# Antibody Fv variants against a carrier domain-containing protein

The target is a carrier domain-containing protein from Streptomycetaceae, or possibly one domain of it.

Target sequence: MPVSTPQSLREMQELLVDWVSEFLETDVSLEDNFLDLGGHSLLAMNLNVRVQQRFGHELDVKTLFERPLGDAVGELHERVAAQQAA

Starting Fv, numbered sequentially along each chain: VH: EVQLVQSGAEVKKPGESLKISCKGSGYTEYNFVDGWVRQMPGKGLEWMGLIFPFIDFSEYSPSFQGQVTISADKSITTAYLQWSSLKASDTAMYYCARFHFSGKKITLSWGQGTLVTVSS VL: DIVMTQTPLSSPVTLGQPASISCRSSQSLNKYGLPGYRSWLQQRPGQPPRLLIYELSKRDSGVPDRFSGSGAGTDFTLKISRVEAEDVGVYYCMQIWYSPVTFGGGTKVEIK

The predicted pose of the binder on its target:
Amino acid sequence: MPVSTPQSLREMQELLVDWVSEFLETDVSLEDNFLDLGGHSLLAMNLNVRVQQRFGHELDVKTLFERPLGDAVGELHERVAAQQAA
Amino acid sequence: EVQLVQSGAEVKKPGESLKISCKGSGYTEYNFVDGWVRQMPGKGLEWMGLIFPFIDFSEYSPSFQGQVTISADKSITTAYLQWSSLKASDTAMYYCARFHFSGKKITLSWGQGTLVTVSS
Amino acid sequence: DIVMTQTPLSSPVTLGQPASISCRSSQSLNKYGLPGYRSWLQQRPGQPPRLLIYELSKRDSGVPDRFSGSGAGTDFTLKISRVEAEDVGVYYCMQIWYSPVTFGGGTKVEIK
Repeated sequence: MPVSTPQSLREMQELLVDWVSEFLETDVSLEDNFLDLGGHSLLAMNLNVRVQQRFGHELDVKTLFERPLGDAVGELHERVAAQQAA
Repeated sequence: EVQLVQSGAEVKKPGESLKISCKGSGYTEYNFVDGWVRQMPGKGLEWMGLIFPFIDFSEYSPSFQGQVTISADKSITTAYLQWSSLKASDTAMYYCARFHFSGKKITLSWGQGTLVTVSS
Repeated sequence: DIVMTQTPLSSPVTLGQPASISCRSSQSLNKYGLPGYRSWLQQRPGQPPRLLIYELSKRDSGVPDRFSGSGAGTDFTLKISRVEAEDVGVYYCMQIWYSPVTFGGGTKVEIK
């Protein structure tokens, strides 16, 4: 079985899609927007509890609300990668 | 430790405007949401809506959409609830509630309440 | 909107005896094995609400272990194993999984 790290962008993308799909009870892709899928403020905060617990960083909620999920996880990965380089 | 301090009790007449406030203190984190809850005399709790101040994003319960305005001034960590024209049926206790990130969980803090009395 | 139906409306209890408060949501709040985000609030006489239980069964900081939460599907329960005088007040269930936030109608716990 492949070993994934929390720093891999692909791993982070797959996890976020899975979590958002679970939270919103629908199929989700990286091109979708959280609010368009039926997300809301308190659900975003709950998602960030899980994101913070797993990756040590949180999604930018403005990006999550305004842009595709792929952009939000990409920003998250940049923060994770920057922490690991230090 | 987050403390929410609400503005004082108000006695108003029907048709008057009102803006009440909820000021947070004791932290500088930006990832929080301020909600407003109405409790009519002798009744239960009713969710009115919320604001996410740092992204200037508001959500309203359908029953309150168009009835009130929820706003915030993030520079002083204060949320507001506002009526343009009060009705006698607006007589109630109003609580603010803050959901905020406290380490690895969401925490919920409550203001002390603002009693609004609207009568002729 | 998700309707939260609490029973009983009033629960007079002898000191030291258990109390049980039920909440039923109009649809499931716990899908795919996730516990969902259900909470219990306590409002003592003349006070603002206070968080007791979050995420179905987790006690908030400073909440005595005589309070416990449980549930599945649409049904969840707050139990007080031994009611004490300071437990007098109104208890509300709350859900934050779906917008808007909704509360149960409240259950008054009082000493008889």

All structures and outcomes here are computed predictions rather than measurements, and real binding may differ.

1. Heavy I55D with light S99A gives a far poorer predicted binder than the starting design, which remains the current lead. Heavy Ile55 in CDR-H2 rests against target Lys62 and Phe65, and light Ser99 in CDR-L3 touches target His40. The variant cannot be placed reliably on the target. Aspartate might pair with the lysine, but a charge beside the phenylalanine ring is probably costly. The light change may also contribute.

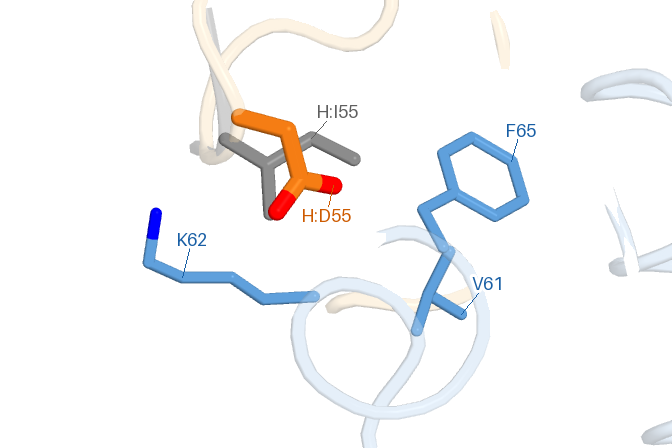
Heavy I55D, with the variant laid onto the earlier pose, showing the old side chain in gray, the new one in orange, and target Val61, Lys62 and Phe65 in blue. Each close-up shows one of several predicted models, with close polar atoms joined by dashes; the text counts only contacts that most of the models share.

2. With heavy L50F and F52Y, computed binding goes down sharply. In the current lead, these CDR-H2 residues meet a largely nonpolar surface: heavy Leu50 lies against target Ser41 and Leu42, and heavy Phe52 against target Val61. No dependable binding arrangement emerges for the variant. Both changes add bulk and tyrosine also brings a hydroxyl, so crowding or a buried polar group could be responsible.

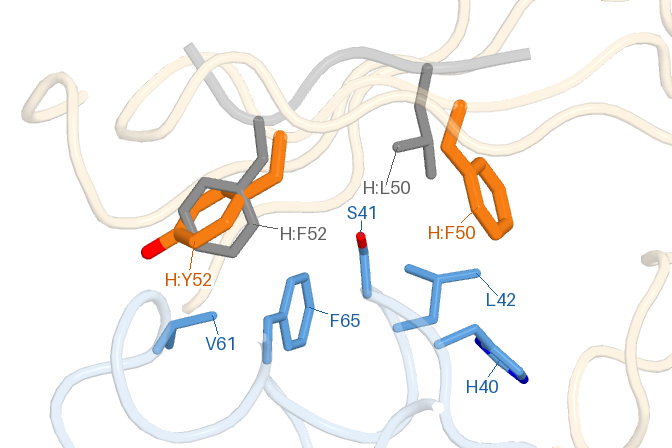
Heavy F52Y and L50F beside target His40, Ser41, Leu42, Val61 and Phe65.

3. Heavy L50I and I106T together lower predicted affinity. Heavy Ile50 keeps the contact with target Leu42 but loses Ser41. In CDR-H3, heavy Ile106 lies along a target helix at Met45, Asn46 and Val49, whereas the smaller, more polar threonine only grazes Asn46. Neighboring contacts rearrange as well. Thinner coverage of this helix is a plausible cause, though neither change is isolated.

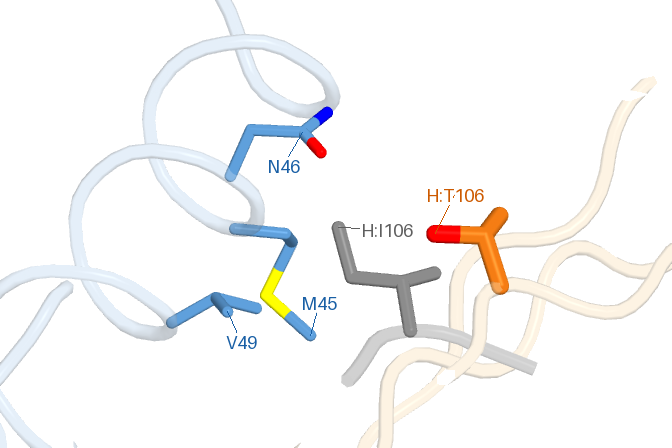
Heavy I106T with target Met45, Asn46 and Val49.

4. Heavy V33P makes the Fv a much poorer predicted binder. Heavy Val33 in CDR-H1 touches target Leu42 and Met45, and proline retains only Met45. New contacts elsewhere, including heavy Phe52 with target Ser41 and Phe65, do not compensate. Proline restricts the backbone and removes its amide hydrogen, so the cost may come from altered loop shape as well as the lost contact.

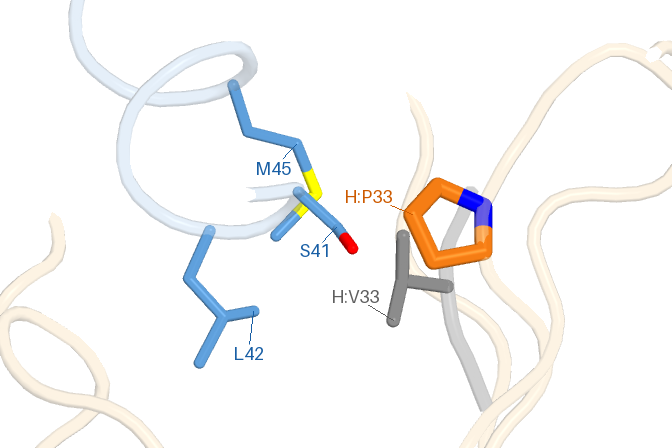
Heavy V33P near target Ser41, Leu42 and Met45.

5. For heavy I55W, predicted affinity is far lower. Where isoleucine fits against target Lys62 and Phe65, tryptophan leaves the placement of the whole Fv uncertain. Hydrophobic character alone does not seem sufficient here, and the indole may be too large for the space.

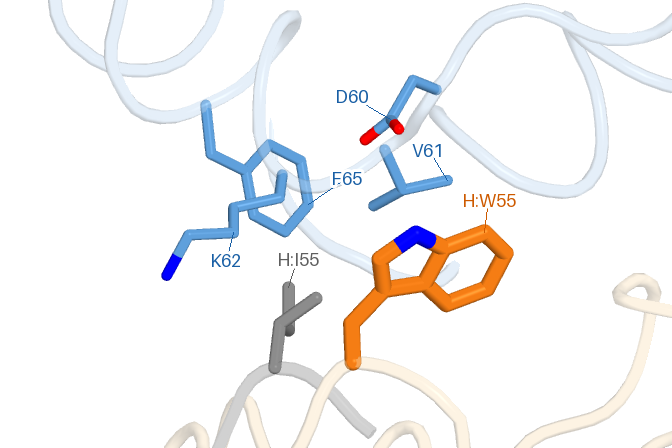
Heavy I55W alongside target Asp60, Val61, Lys62 and Phe65.

6. Pairing heavy N31K with heavy I55W sends computed binding far down. In the current lead, heavy Asn31 in CDR-H1 hydrogen-bonds to target Glu58. Lysine could in principle form a salt bridge there, but the modelled complex is too uncertain to show one. The tryptophan is already very damaging alone, so little can be said of the lysine except that it offers no rescue.

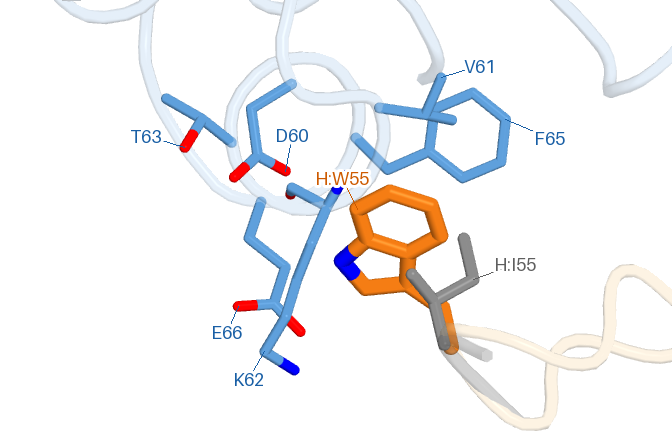
Heavy I55W, with the variant laid onto the earlier pose, near target residues including Val61, Lys62 and Phe65.

7. The variant carrying heavy V33W and I55E is a far poorer predicted binder. It puts a large ring in place of the valine beside target Leu42 and Met45, and a carboxylate in place of the isoleucine beside target Lys62 and Phe65. Its own contacts cannot be assigned with confidence. Either change could be responsible, though the result fits a preference for a compact nonpolar residue at heavy position 55.

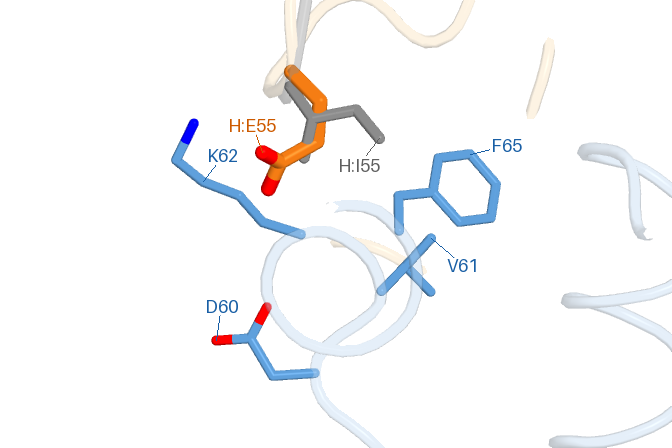
Heavy I55E, with the variant laid onto the earlier pose, beside target Asp60, Val61, Lys62 and Phe65.

8. With heavy F52L, computed binding goes up, and this variant becomes the current lead. The phenylalanine touches target Val61, while the leucine settles against target Ser41. Heavy Phe101 in CDR-H3 also gains target Met45 and gives up Gln52 and Glu58. A smaller, more flexible side chain may let the heavy loops sit more comfortably on the target helix bearing Ser41 and Met45.

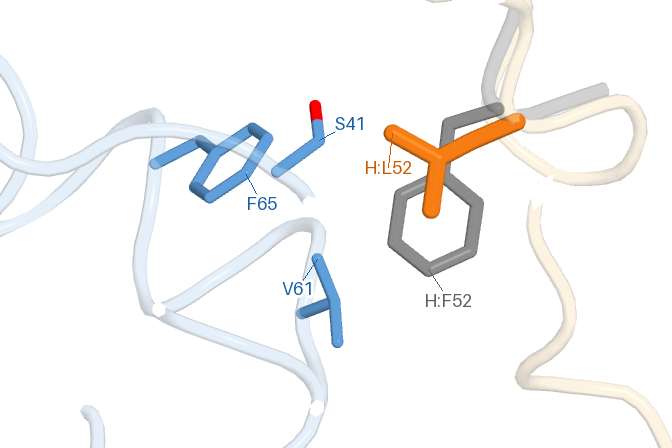
Heavy F52L with target Ser41, Val61 and Phe65.

9. Light I96H lowers predicted affinity steeply. Light Ile96 in CDR-L3 is one of the nonpolar residues surrounding target Leu42. Histidine trades that contact for a backbone-mediated hydrogen bond with target Asn46, and heavy Phe101 picks up target Asn48. A polar bond appears to be a poor exchange for hydrophobic enclosure of the leucine.

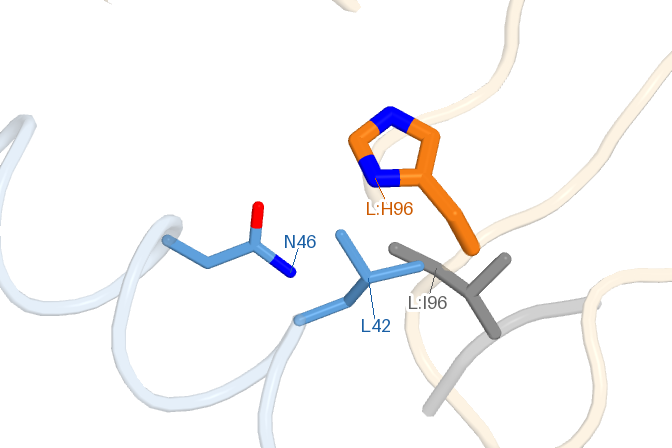
Light I96H near target Leu42 and Asn46.

10. Heavy T107Q and light G33M leave computed binding about the same, and neither is carried forward. These positions, in CDR-H3 and CDR-L1 respectively, make no persistent contact with the target before or after the changes, which probably explains their tolerance of larger side chains.

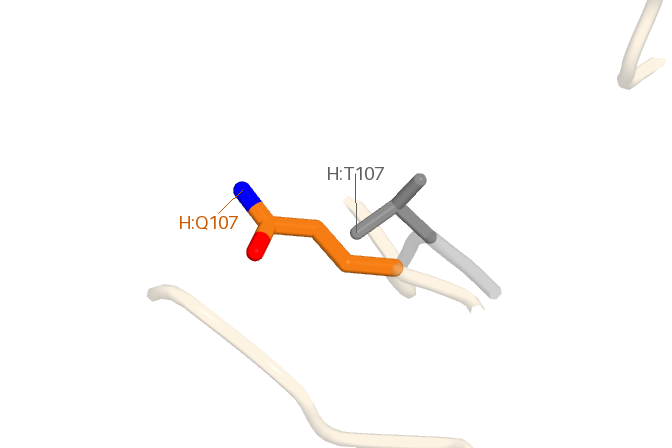
Heavy T107Q, with no target residue near enough to be drawn.

11. Light W97L yields a poorer predicted binder. Light Trp97 in CDR-L3 lies against target Phe23 and Leu43 and has a backbone hydrogen bond with target His40. Leucine keeps the bond but loses the nonpolar contacts, presumably because it lacks the reach of the indole. A new salt bridge between light Lys31 and target Glu25 does not make up the difference.

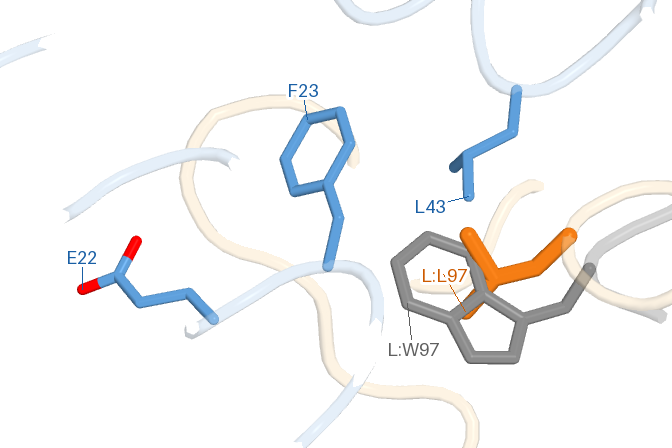
Light W97L beside target Glu22, Phe23 and Leu43.

12. After heavy F57K and light Y32P, predicted affinity is essentially unchanged, and the current lead stays. Heavy Lys57 in CDR-H2 touches target Leu35 and Phe65 as phenylalanine does, probably through its hydrocarbon stem. In CDR-L1, light Tyr32 contacts target Glu22, whereas proline has a backbone hydrogen bond with target Arg50. Heavy Leu50 and Leu52 lose target Ser41, and heavy Ile55 loses target Val61. Gains and losses may cancel.

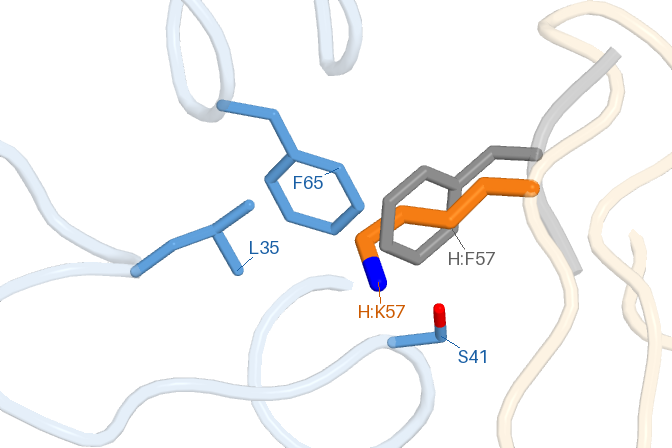
Heavy F57K with target Leu35, Ser41 and Phe65.

13. Light L29S with light N30K gives a better predicted binder, and both changes join heavy F52L in the current lead. Neither original CDR-L1 residue holds a lasting contact with the target. Light Ser29 now hydrogen-bonds to Glu25 in a target loop, and light Lys30 just brushes the same residue. A hydroxyl donor and a nearby positive charge both suit a carboxylate, so the credit belongs to the pair.

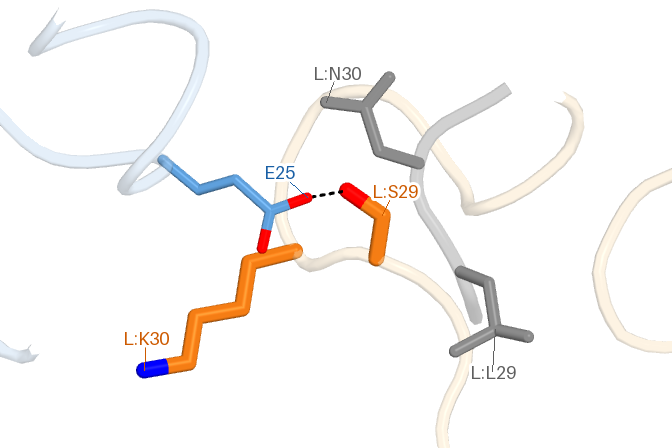
Light N30K and L29S near target Glu25, with the old binder laid onto the new pose.

14. Combining heavy L52F with light W97L makes predicted affinity far lower. In the current lead, heavy Leu52 reaches target Ser41, Met45 and Phe65, while the restored phenylalanine meets only Val61. Light Leu97 keeps the backbone bond with target His40 but loses Phe23 and Leu43. Each new residue is the less favored option in an earlier single-change comparison, so both probably contribute.

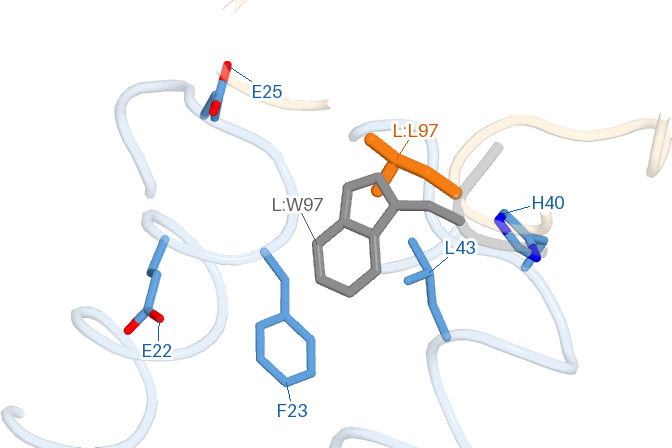
Light W97L among target Glu22, Phe23, Glu25, His40 and Leu43.

15. With heavy N31Y and light W97I, computed binding falls a long way. Heavy Tyr31 leans on target Glu58 and Val61 but lacks the asparagine's hydrogen bond to Glu58. Light Ile97, like leucine, preserves the backbone bond with target His40 and loses Phe23 and Leu43, although light Leu34 now reaches target Phe23. The missing indole is a likely cause, and the tyrosine's share cannot be separated.

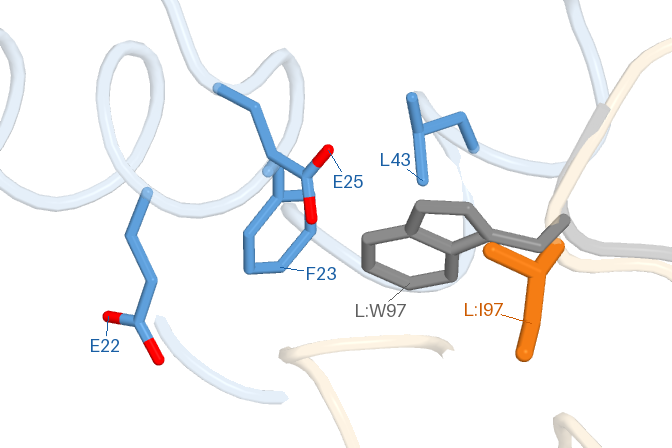
Light W97I near target Glu22, Phe23, Glu25 and Leu43.

16. Light W97L, now alone on the current lead, again gives a poorer predicted binder. The contacts with target Phe23 and Leu43 disappear, as does the hydrogen bond from light Tyr98 to target Glu25, while the backbone bond with target His40 survives. The drop is smaller than in variant 14, which supports a separate cost for restoring heavy Phe52.

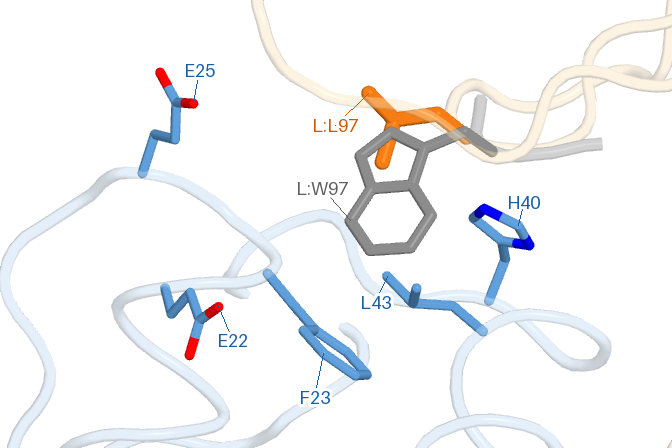
Light W97L with target Glu22, Phe23, Glu25, His40 and Leu43.

17. For heavy N31S plus heavy E59D, predicted affinity is much lower. Heavy Glu59 in CDR-H2 sits against target His40 and Ser41 and hydrogen-bonds to both the backbone and side chain of that serine. Aspartate has the same charge but is a methylene shorter, and it only skims these residues. Heavy Ser31 loses the bond to target Glu58 and makes faint contact with Met45. Both replacements seem too short for the original bonds, though their individual costs are unknown.

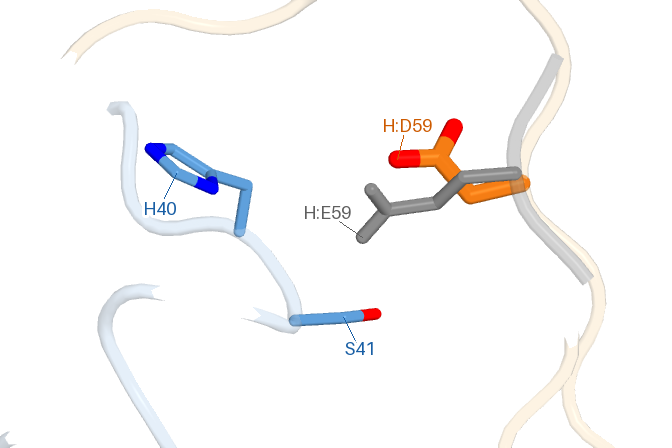
Heavy E59D beside target His40 and Ser41.

18. Light S29R leaves computed binding roughly level, so serine is retained. Arginine lies against target Glu25 and forms a salt bridge in place of the serine's hydrogen bond. The contacts alone do not explain why this brings no gain. Desolvating and ordering a long charged side chain may offset the attraction.

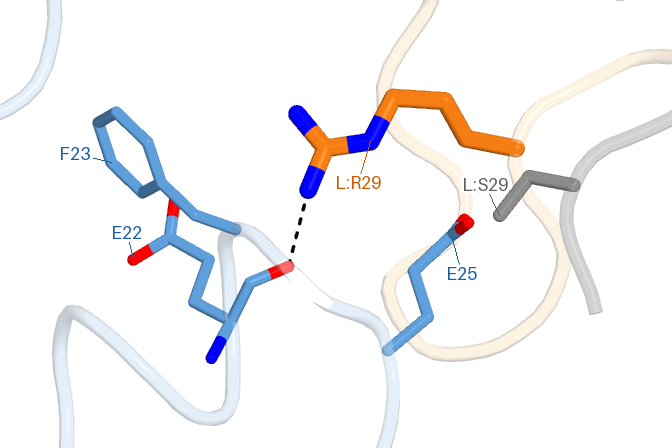
Light S29R near target Glu22, Phe23 and Glu25.

The best design overall is variant 13, carrying heavy F52L, light L29S and light N30K. It is a far better predicted binder than the starting Fv, and its interface is modelled with confidence.

Final Fv: VH: EVQLVQSGAEVKKPGESLKISCKGSGYTEYNFVDGWVRQMPGKGLEWMGLILPFIDFSEYSPSFQGQVTISADKSITTAYLQWSSLKASDTAMYYCARFHFSGKKITLSWGQGTLVTVSS VL: DIVMTQTPLSSPVTLGQPASISCRSSQSSKKYGLPGYRSWLQQRPGQPPRLLIYELSKRDSGVPDRFSGSGAGTDFTLKISRVEAEDVGVYYCMQIWYSPVTFGGGTKVEIK

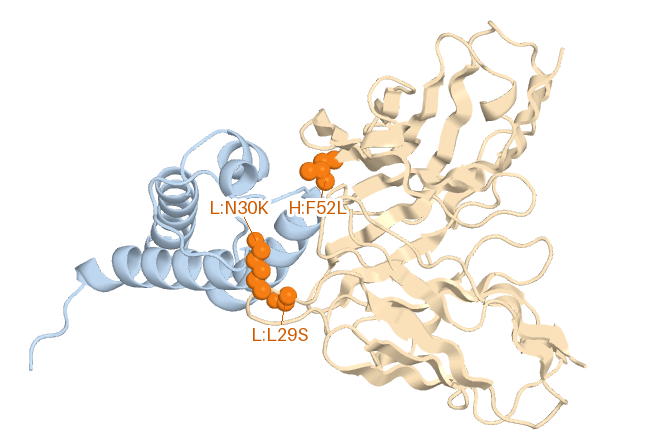
The whole final complex, with the target in pale blue, the binder in pale orange and the side chains that differ from the start as orange spheres.

The predictions favor a close hydrophobic fit around target Leu42 and Met45, supplied by heavy Val33, Leu50, Leu52, Phe99 and Phe101 together with light Ile96. Leucine is preferred to phenylalanine at heavy position 52. The neighboring target patch of Val61, Lys62 and Phe65 suits the compact heavy Ile55, while heavy position 57 may accept either a ring or a long hydrocarbon stem against target Leu35 and Phe65. At light position 97, a large aromatic side chain is favored, with tryptophan spanning target Phe23 and Leu43.

Around this core, the predictions favor polar side chains that reach their partners: heavy Glu59 for target Ser41, heavy Asn31 for target Glu58, and light Tyr98 and Ser29 for target Glu25, with light Lys30 nearby. Arginine serves about as well as serine at light position 29.

Single changes argue against proline at heavy 33, tryptophan at heavy 55, histidine at light 96 and leucine at light 97. Paired changes suggest, less firmly, avoiding acidic residues at heavy 55, extra bulk at heavy 33, 50 and 52, and shorter side chains at heavy 31, 59 and 106. Predicted binding fares best when new polar contacts are added at the edge and the nonpolar core stays covered.